# Reading an antibody interface on sulfurtransferase TusA

The surface this antibody covers on TusA, a sulfurtransferase from Actinomycetota, is largely helical. One helix presents nonpolar side chains beside two arginines, another adds tryptophan, methionine and arginine, and an acidic stretch near the N terminus runs into a strand.

Target sequence: MSGPEEVLDCRGQRCPLPVINLARRLPELPVGAVVRVLADDPAAAVDIPAWCRMRGQEFVAAHPEGPGYDVRRRH

Starting antibody Fv: VH: QVQLVQSGAEVKKPGSSVKVSCKASGYTFTKYLIEWVRQAPGQGLEWMGIIDPSTGIKDYNQRFKGRVTITADESTSTAYMELSSLRSEDTAVYYCARGEDDNKDYLWLWGQGTLVTVSS VL: DIVMTQTPLSLSVTPGQPASISCRSSQSVVTNNGRTLLHWYLQKPGQSPQLLIYEVSNRASGVPDRFSGSGSGTDFTLKISRVEAEDVGVYYCMQSSQVSLTFGQGTKLEIK

Modelled complex:
Amino acid sequence: MSGPEEVLDCRGQRCPLPVINLARRLPELPVGAVVRVLADDPAAAVDIPAWCRMRGQEFVAAHPEGPGYDVRRRH
Amino acid sequence: QVQLVQSGAEVKKPGSSVKVSCKASGYTFTKYLIEWVRQAPGQGLEWMGIIDPSTGIKDYNQRFKGRVTITADESTSTAYMELSSLRSEDTAVYYCARGEDDNKDYLWLWGQGTLVTVSS
Amino acid sequence: DIVMTQTPLSLSVTPGQPASISCRSSQSVVTNNGRTLLHWYLQKPGQSPQLLIYEVSNRASGVPDRFSGSGSGTDFTLKISRVEAEDVGVYYCMQSSQVSLTFGQGTKLEIK
Repeated sequence: MSGPEEVLDCRGQRCPLPVINLARRLPELPVGAVVRVLADDPAAAVDIPAWCRMRGQEFVAAHPEGPGYDVRRRH
Repeated sequence: QVQLVQSGAEVKKPGSSVKVSCKASGYTFTKYLIEWVRQAPGQGLEWMGIIDPSTGIKDYNQRFKGRVTITADESTSTAYMELSSLRSEDTAVYYCARGEDDNKDYLWLWGQGTLVTVSS
Repeated sequence: DIVMTQTPLSLSVTPGQPASISCRSSQSVVTNNGRTLLHWYLQKPGQSPQLLIYEVSNRASGVPDRFSGSGSGTDFTLKISRVEAEDVGVYYCMQSSQVSLTFGQGTKLEIK
């Protein structure tokens, strides 16, 4: 798997802003692409995976070095 | 044909509310975000808010905080924008809009607009 | 919010002559991956806005090649190489780098 095609820096933003950013940007990338969301609001750890389930996208992983969340566009 | 069709023009009194509808057709309604933009007569474009129809997640321009409510009804493929406590400066054409199919887009498809007139 | 400032606010152009519209953002509209989320719209009289240019310089489908966009950082330009009668309307720049979308004030283009 290649690394992220885009990084969305949403640090300092409260939810739901990181999720809305993700929702707006992910469709702009090809199917299969990975977006890394940087978010330091603790709610993002719940909200991003939940958004992925509801939109039918793939939650790949939390980023190992910090407040990052990888999401793959499935459709 | 992919389109957004809005409800008809409205005349309102100050202090009342208006609810504008935006019916999507020709595409999967829940796939795309719906955004709302208004334009006062002779003025520019002002973003009002956004909704994700599949999750109900939404956000609003702070300028309208407490007065705007955006909703979506998946069963009718219709989004709504409600603006309360209307003032004369809320007289405007209200648009709904969404992005393009090929993932590279920034408000590509627009509704025809709904004129809301708030008469004093 | 990112403030978008257009100049001029009004243009009167002889048919066949060029036109140029400037848009300046109050802060960078560039993503970490180098994409610049600056777009241009035309609103013809009595119509909804229509997308002309996305991401600085890419023409939307059906837009004539006499329209071109350029710029970087916070300073952007839309050019029309030869203005035609159908180009009359109000031109808006818009940024989508943040959730809150913001438009420039608009530039009204008229034929003289």

HC and LC mark the antibody's heavy and light chains, and residues without either label belong to TusA. Numbering is sequential along each chain. Every structure and binding effect described here is computed rather than measured. Each mutant is made from, and compared with, the best design so far.

## Contacts across the helices and strand

HC Asp52 hydrogen-bonds to Trp51 and forms a salt bridge with Arg55. What happens on mutating HC aspartate 52 to glutamine?

Prediction: The mutation is expected to hurt and is dropped. No reliable pose emerges, but a longer, neutral side chain probably cannot replace a carboxylate beside arginine.

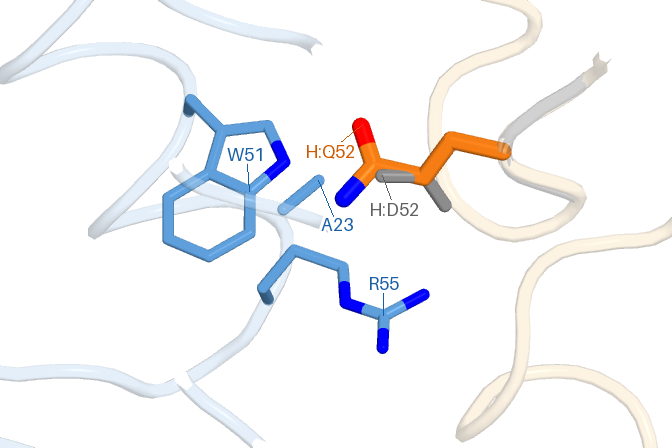
HC aspartate 52 (gray) to glutamine (orange), overlaid on the earlier pose, with target Ala23, Trp51 and Arg55 in blue. Dashes in these pictures mark polar contacts in a single prediction; the description keeps to bonds found in a majority of the models.

LC Asn32 grazes Val7 and Asp9, while LC Arg35 forms salt bridges with Glu6 and Glu28. What follows from changing LC asparagine 32 to serine and LC arginine 35 to asparagine?

Prediction: The predicted effect is negative, so neither is kept. The binding geometry is uncertain; losing the positive charge between two glutamates is a plausible cause.

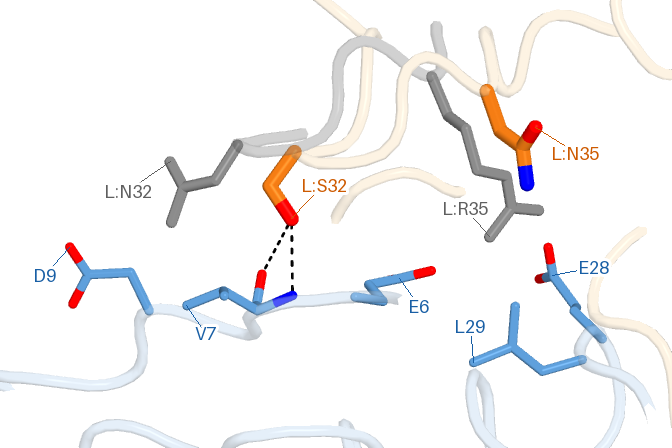
LC arginine 35 to asparagine and LC asparagine 32 to serine, with target Glu6, Val7, Asp9 and Glu28.

HC Thr55 rests against Met54 and Arg55, and LC Leu37 against Arg25. How does a mutant fare with HC threonine 55 to methionine and LC leucine 37 to glutamine?

Prediction: The pair is predicted to impair binding and is discarded. With no dependable pose, extra bulk at one site and extra polarity at the other both remain suspects.

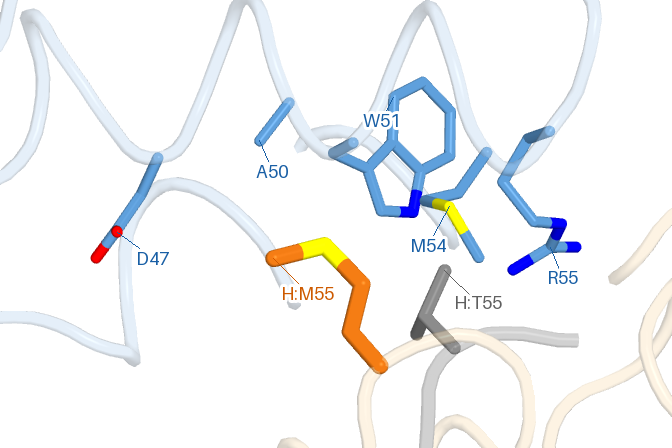
HC threonine 55 to methionine, with target Trp51, Met54 and Arg55.

HC Ile50 touches Ile20. LC Val99 nestles against Leu17, Ile20 and Asn21 and makes a backbone hydrogen bond to Arg24. What about HC isoleucine 50 to proline with LC valine 99 to isoleucine?

Prediction: This combination is predicted to be deleterious, and the starting design stays. The mutant cannot be placed with confidence. Proline may distort the backbone, or isoleucine may crowd the helix.

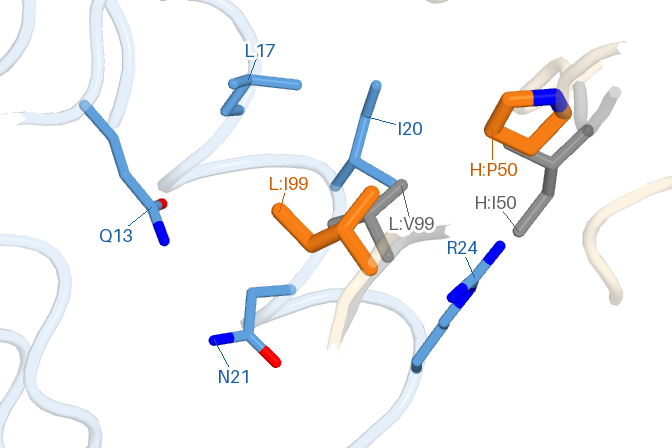
LC valine 99 to isoleucine and HC isoleucine 50 to proline, with target Leu17, Ile20, Asn21 and Arg24.

HC Asn103 lies against Glu28 and Leu29. What does changing HC asparagine 103 to histidine do?

Prediction: It is predicted to be neutral and is not retained. Histidine meets Pro27 instead, while HC Thr55 leaves Arg55 and HC Tyr106 leaves Glu28. This rim seems to tolerate more than one arrangement.

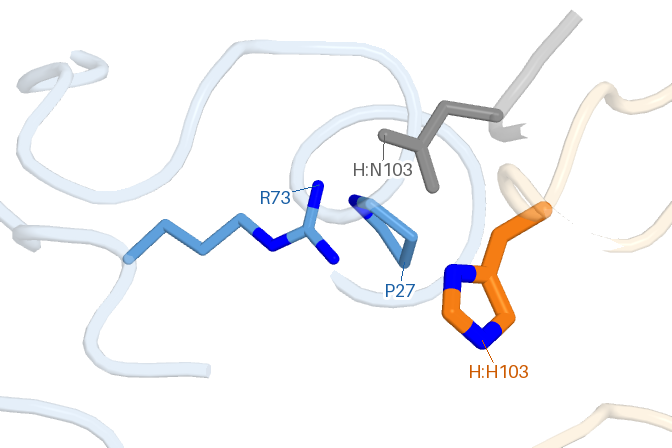
HC asparagine 103 to histidine, the earlier binder overlaid on the new pose, with target Pro27 and Arg73.

## The N-terminal strand and the Arg55 patch

LC Asn32 only brushes Val7 and Asp9. How does LC asparagine 32 to tyrosine compare?

Prediction: The mutation is predicted to improve binding, giving a new best design so far. Tyrosine lies along Glu6 and Val7 with a backbone hydrogen bond to Glu6. Heavy-chain contacts also rearrange, and HC Asp105 gains a salt bridge with Arg25. Closer engagement of the target's edge may explain the gain.

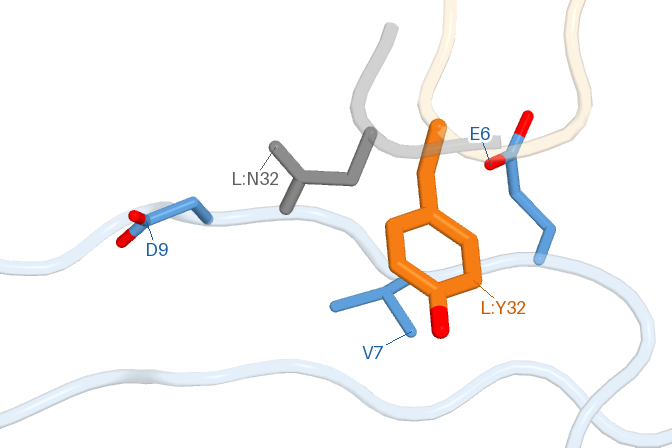
LC asparagine 32 to tyrosine, with target Glu6, Val7 and Asp9.

In this design HC Lys31 scarcely reaches Arg55, and HC Thr55 leans on Met54. What if we mutate HC lysine 31 to asparagine and HC threonine 55 to serine?

Prediction: Together they are expected to hurt, and both are dropped. No trustworthy pose is available. Threonine may fit Met54 better than either serine or methionine, but neither replacement is tested alone.

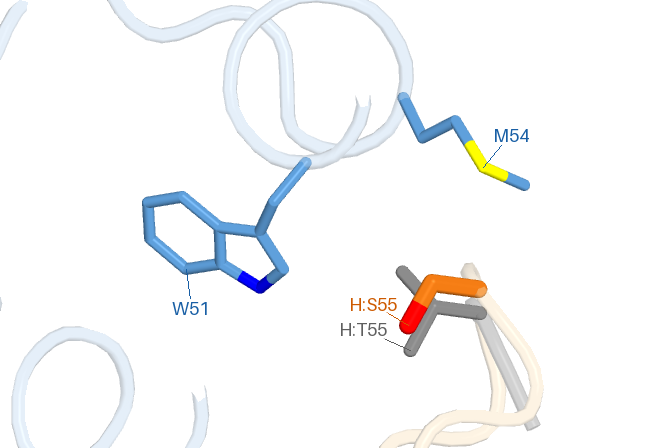
HC threonine 55 to serine, with target Trp51 and Met54.

LC Tyr32 now contacts Glu6 and Val7. What comes of changing LC tyrosine 32 to serine?

Prediction: The predicted effect is neutral, so tyrosine stays. Serine touches Val7 and hydrogen-bonds to its backbone, perhaps offsetting the bonds lost to Glu6. This tolerance suggests that losing LC Arg35 was the problem in the earlier pair.

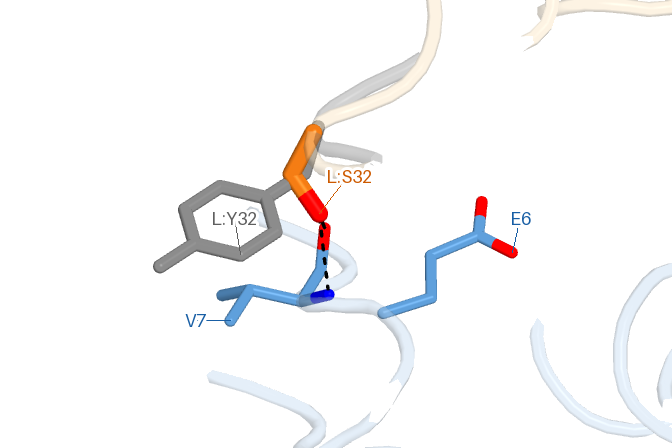
LC tyrosine 32 to serine, with target Glu6 and Val7.

HC Ser54 touches and hydrogen-bonds to Arg55, while HC Tyr106 now has no lasting target contact. What is the effect of HC serine 54 to leucine with HC tyrosine 106 to glutamate?

Prediction: The pair is predicted to be strongly beneficial, and this mutant becomes the best design so far. Leucine lies against Arg55, glutamate finds no steady partner, and HC Ile57 reaches Val19 as some other contacts lapse. Covering the arginine's aliphatic stem may outweigh the lost hydrogen bond, though neither mutation can be credited alone.

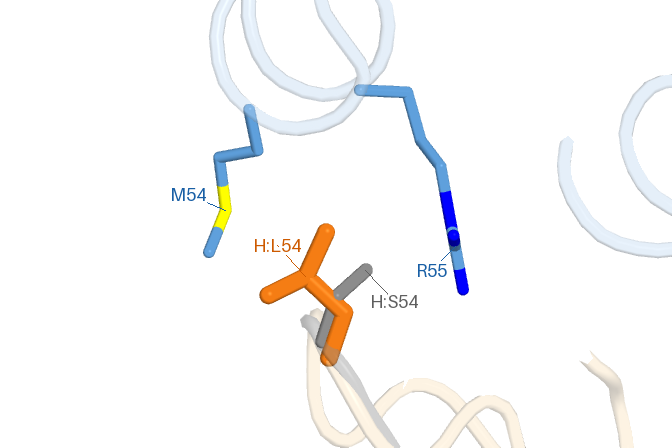
HC serine 54 to leucine, with target Met54 and Arg55.

## The central helix and its flanks

HC Glu100 sits close to the like-charged Glu28. What happens with HC glutamate 100 to tyrosine?

Prediction: The mutation is expected neither to help nor to hurt and is left out. Tyrosine makes no persistent contact, and the repulsion it removes is presumably weak.

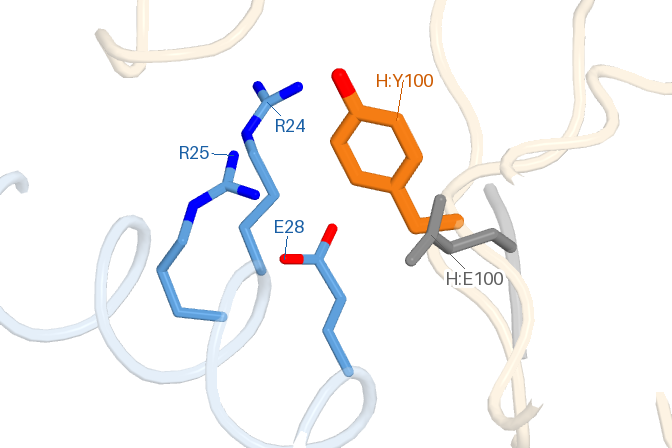
HC glutamate 100 to tyrosine, with target Arg24, Arg25 and Glu28.

HC Ile50 presses against Ile20 and Arg24. How does HC isoleucine 50 to aspartate fare?

Prediction: The predicted effect is strongly negative, and isoleucine stays. No convincing pose results. Despite the nearby arginine, burying a charge beside Ile20 is probably costly, and aspartate, like proline, may give up nonpolar packing.

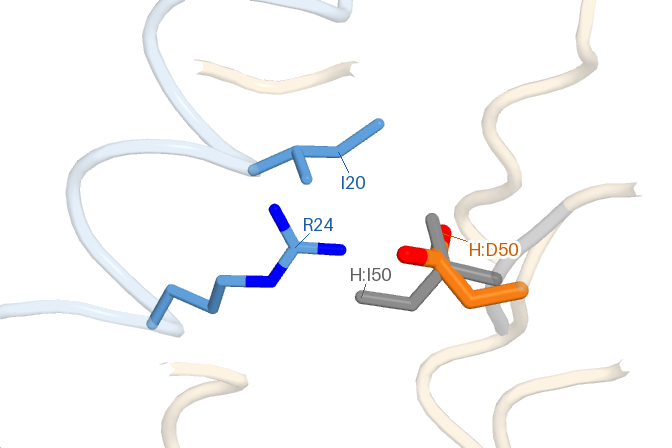
HC isoleucine 50 to aspartate, overlaid on the earlier pose, with target Ile20 and Arg24.

At the flanking strand, LC Tyr32 still holds Glu6 and Val7. What about LC tyrosine 32 to leucine?

Prediction: This is predicted to be neutral and is not adopted. Leucine meets Asp9, and hydrogen bonds to Glu6 disappear. A new bond from LC Asn33 to the Val7 backbone and a salt bridge from HC Glu106 to Arg25 may compensate.

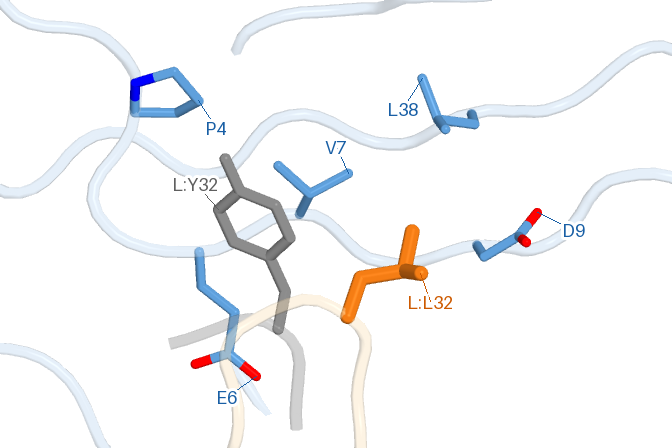
LC tyrosine 32 to leucine, with target Glu6, Val7 and Asp9.

HC Asp59 lies against Leu17 and Ile20, and LC Ser97 skims Arg25. What results from HC aspartate 59 to serine plus LC serine 97 to leucine?

Prediction: The pair is expected to help, and both enter the best design so far. Serine only brushes Leu17 and Ile20, and leucine just reaches Asn21 and Arg25, so the contacts do not explain the gain. Removing a charge from a nonpolar patch is one possibility.

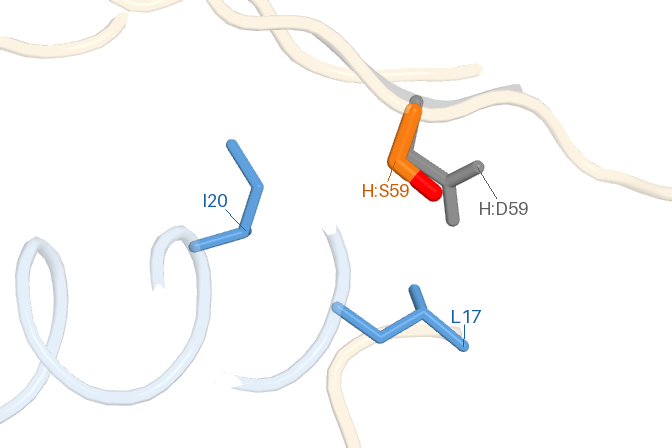
HC aspartate 59 to serine, with target Leu17 and Ile20.

LC Thr31 hydrogen-bonds to Glu6, while LC Val99 contacts Leu17, Ile20, Asn21 and Arg24. What if we change LC threonine 31 to asparagine and LC valine 99 to tryptophan?

Prediction: These mutations are predicted to impair binding severely and are rejected. The pose shifts, tryptophan retains only Leu17, and asparagine has no stable partner. Neighbouring bonds to Glu6 vanish too. The indole is probably too large for valine's niche, although both mutations may contribute.

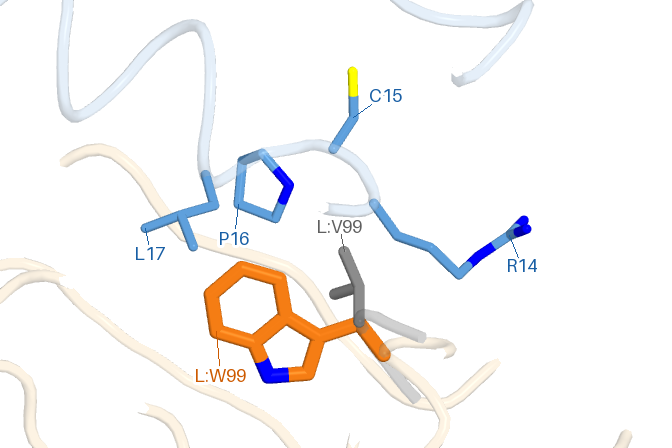
LC valine 99 to tryptophan, the earlier binder overlaid on the new pose, with target Arg14, Cys15, Pro16 and Leu17.

## The rim of the site

HC Thr30 makes a backbone hydrogen bond to Arg55, and HC Asp101 has no regular partner. How do HC threonine 30 to tyrosine and HC aspartate 101 to tyrosine compare?

Prediction: Their joint effect is predicted to be neutral, so neither is kept. HC Tyr30 preserves the backbone bond, while HC Tyr101 touches Pro27 and hydrogen-bonds to Gln57 and the His75 backbone. Such peripheral bonds may merely replace bonds to water.

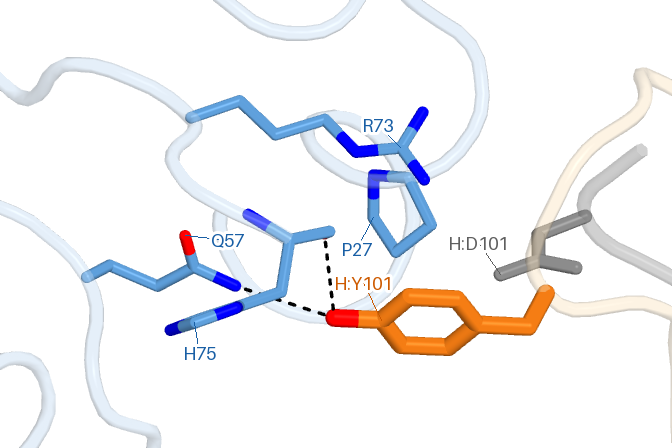
HC aspartate 101 to tyrosine, with target Pro27, Gln57, Arg73 and His75.

LC Tyr32 remains against Glu6 and Val7. What does LC tyrosine 32 to threonine do?

Prediction: The predicted effect is negligible, and tyrosine is retained. Like serine, threonine touches Val7 and bonds to its backbone as bonds to Glu6 are lost. An aromatic ring appears unnecessary here.

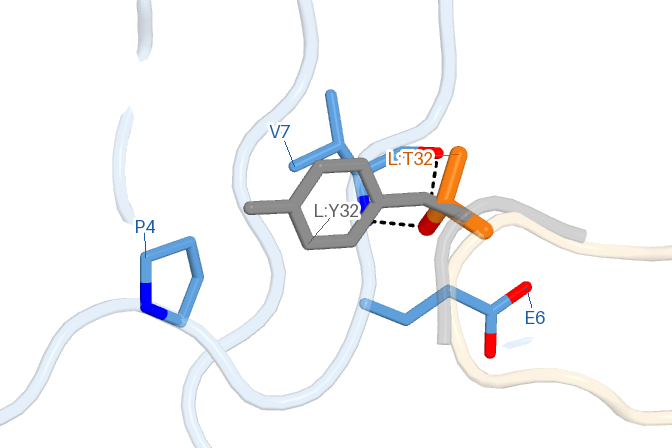
LC tyrosine 32 to threonine, with target Pro4, Glu6 and Val7.

LC Thr31 hydrogen-bonds to Glu6, and LC Asn33 to Glu6 and the Glu5 backbone. What follows from LC threonine 31 to arginine with LC asparagine 33 to lysine?

Prediction: The pair is predicted to be deleterious and is dropped. Arginine forms salt bridges with Glu6 and Glu28 but approaches Arg25, while lysine finds no lasting contact. Repulsion and lost hydrogen bonds, including that from HC Asp52 to Trp51, may outweigh the new charge pairs.

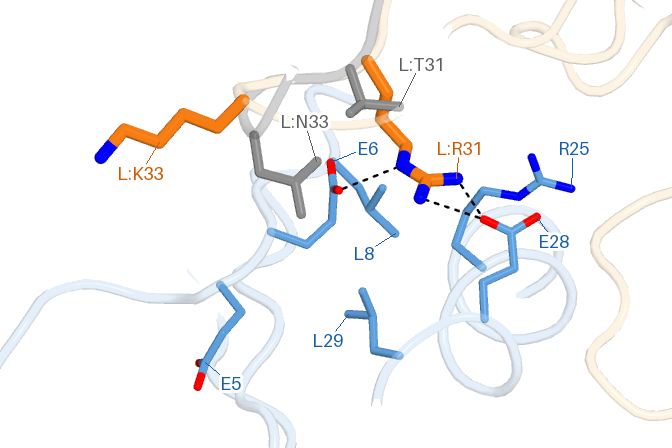
LC threonine 31 to arginine and LC asparagine 33 to lysine, with target Glu5, Glu6, Arg25 and Glu28.

## The whole interface

The best design overall is predicted to bind far better than the start. It carries HC serine 54 to leucine, HC aspartate 59 to serine, HC tyrosine 106 to glutamate, LC asparagine 32 to tyrosine and LC serine 97 to leucine.

Its sequence: VH: QVQLVQSGAEVKKPGSSVKVSCKASGYTFTKYLIEWVRQAPGQGLEWMGIIDPLTGIKSYNQRFKGRVTITADESTSTAYMELSSLRSEDTAVYYCARGEDDNKDELWLWGQGTLVTVSS VL: DIVMTQTPLSLSVTPGQPASISCRSSQSVVTYNGRTLLHWYLQKPGQSPQLLIYEVSNRASGVPDRFSGSGSGTDFTLKISRVEAEDVGVYYCMQSLQVSLTFGQGTKLEIK

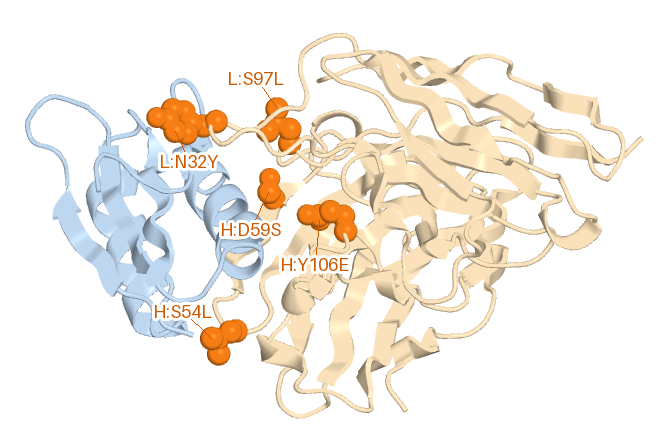
The whole complex, with TusA pale blue, the antibody pale orange and side chains that differ from the start as orange spheres.

On the central helix, the predictions favor moderately sized nonpolar side chains around Ile20: HC Ile50, HC Ile57 and LC Val99. Nearby, HC Leu33, LC Leu37 and LC Leu101 cover Arg24 and Arg25. The modelled charge pairs join HC Glu35 to Arg24, HC Asp52 to Arg55, HC Glu106 to Arg25 and LC Arg35 to Glu28. HC Leu54 with HC Glu106, and HC Ser59 with LC Leu97, are favored as pairs.

At the strand, the predictions favor compact hydrogen-bonding residues at LC 31 and 33, while tyrosine, serine, leucine and threonine serve about equally at LC 32. They argue against aspartate at HC 50 and against losing the carboxylate at HC 52. Paired mutants also caution against enlarging LC Val99, resizing HC Thr55, removing LC Arg35, or trading the strand's hydrogen bonds for long, positively charged side chains.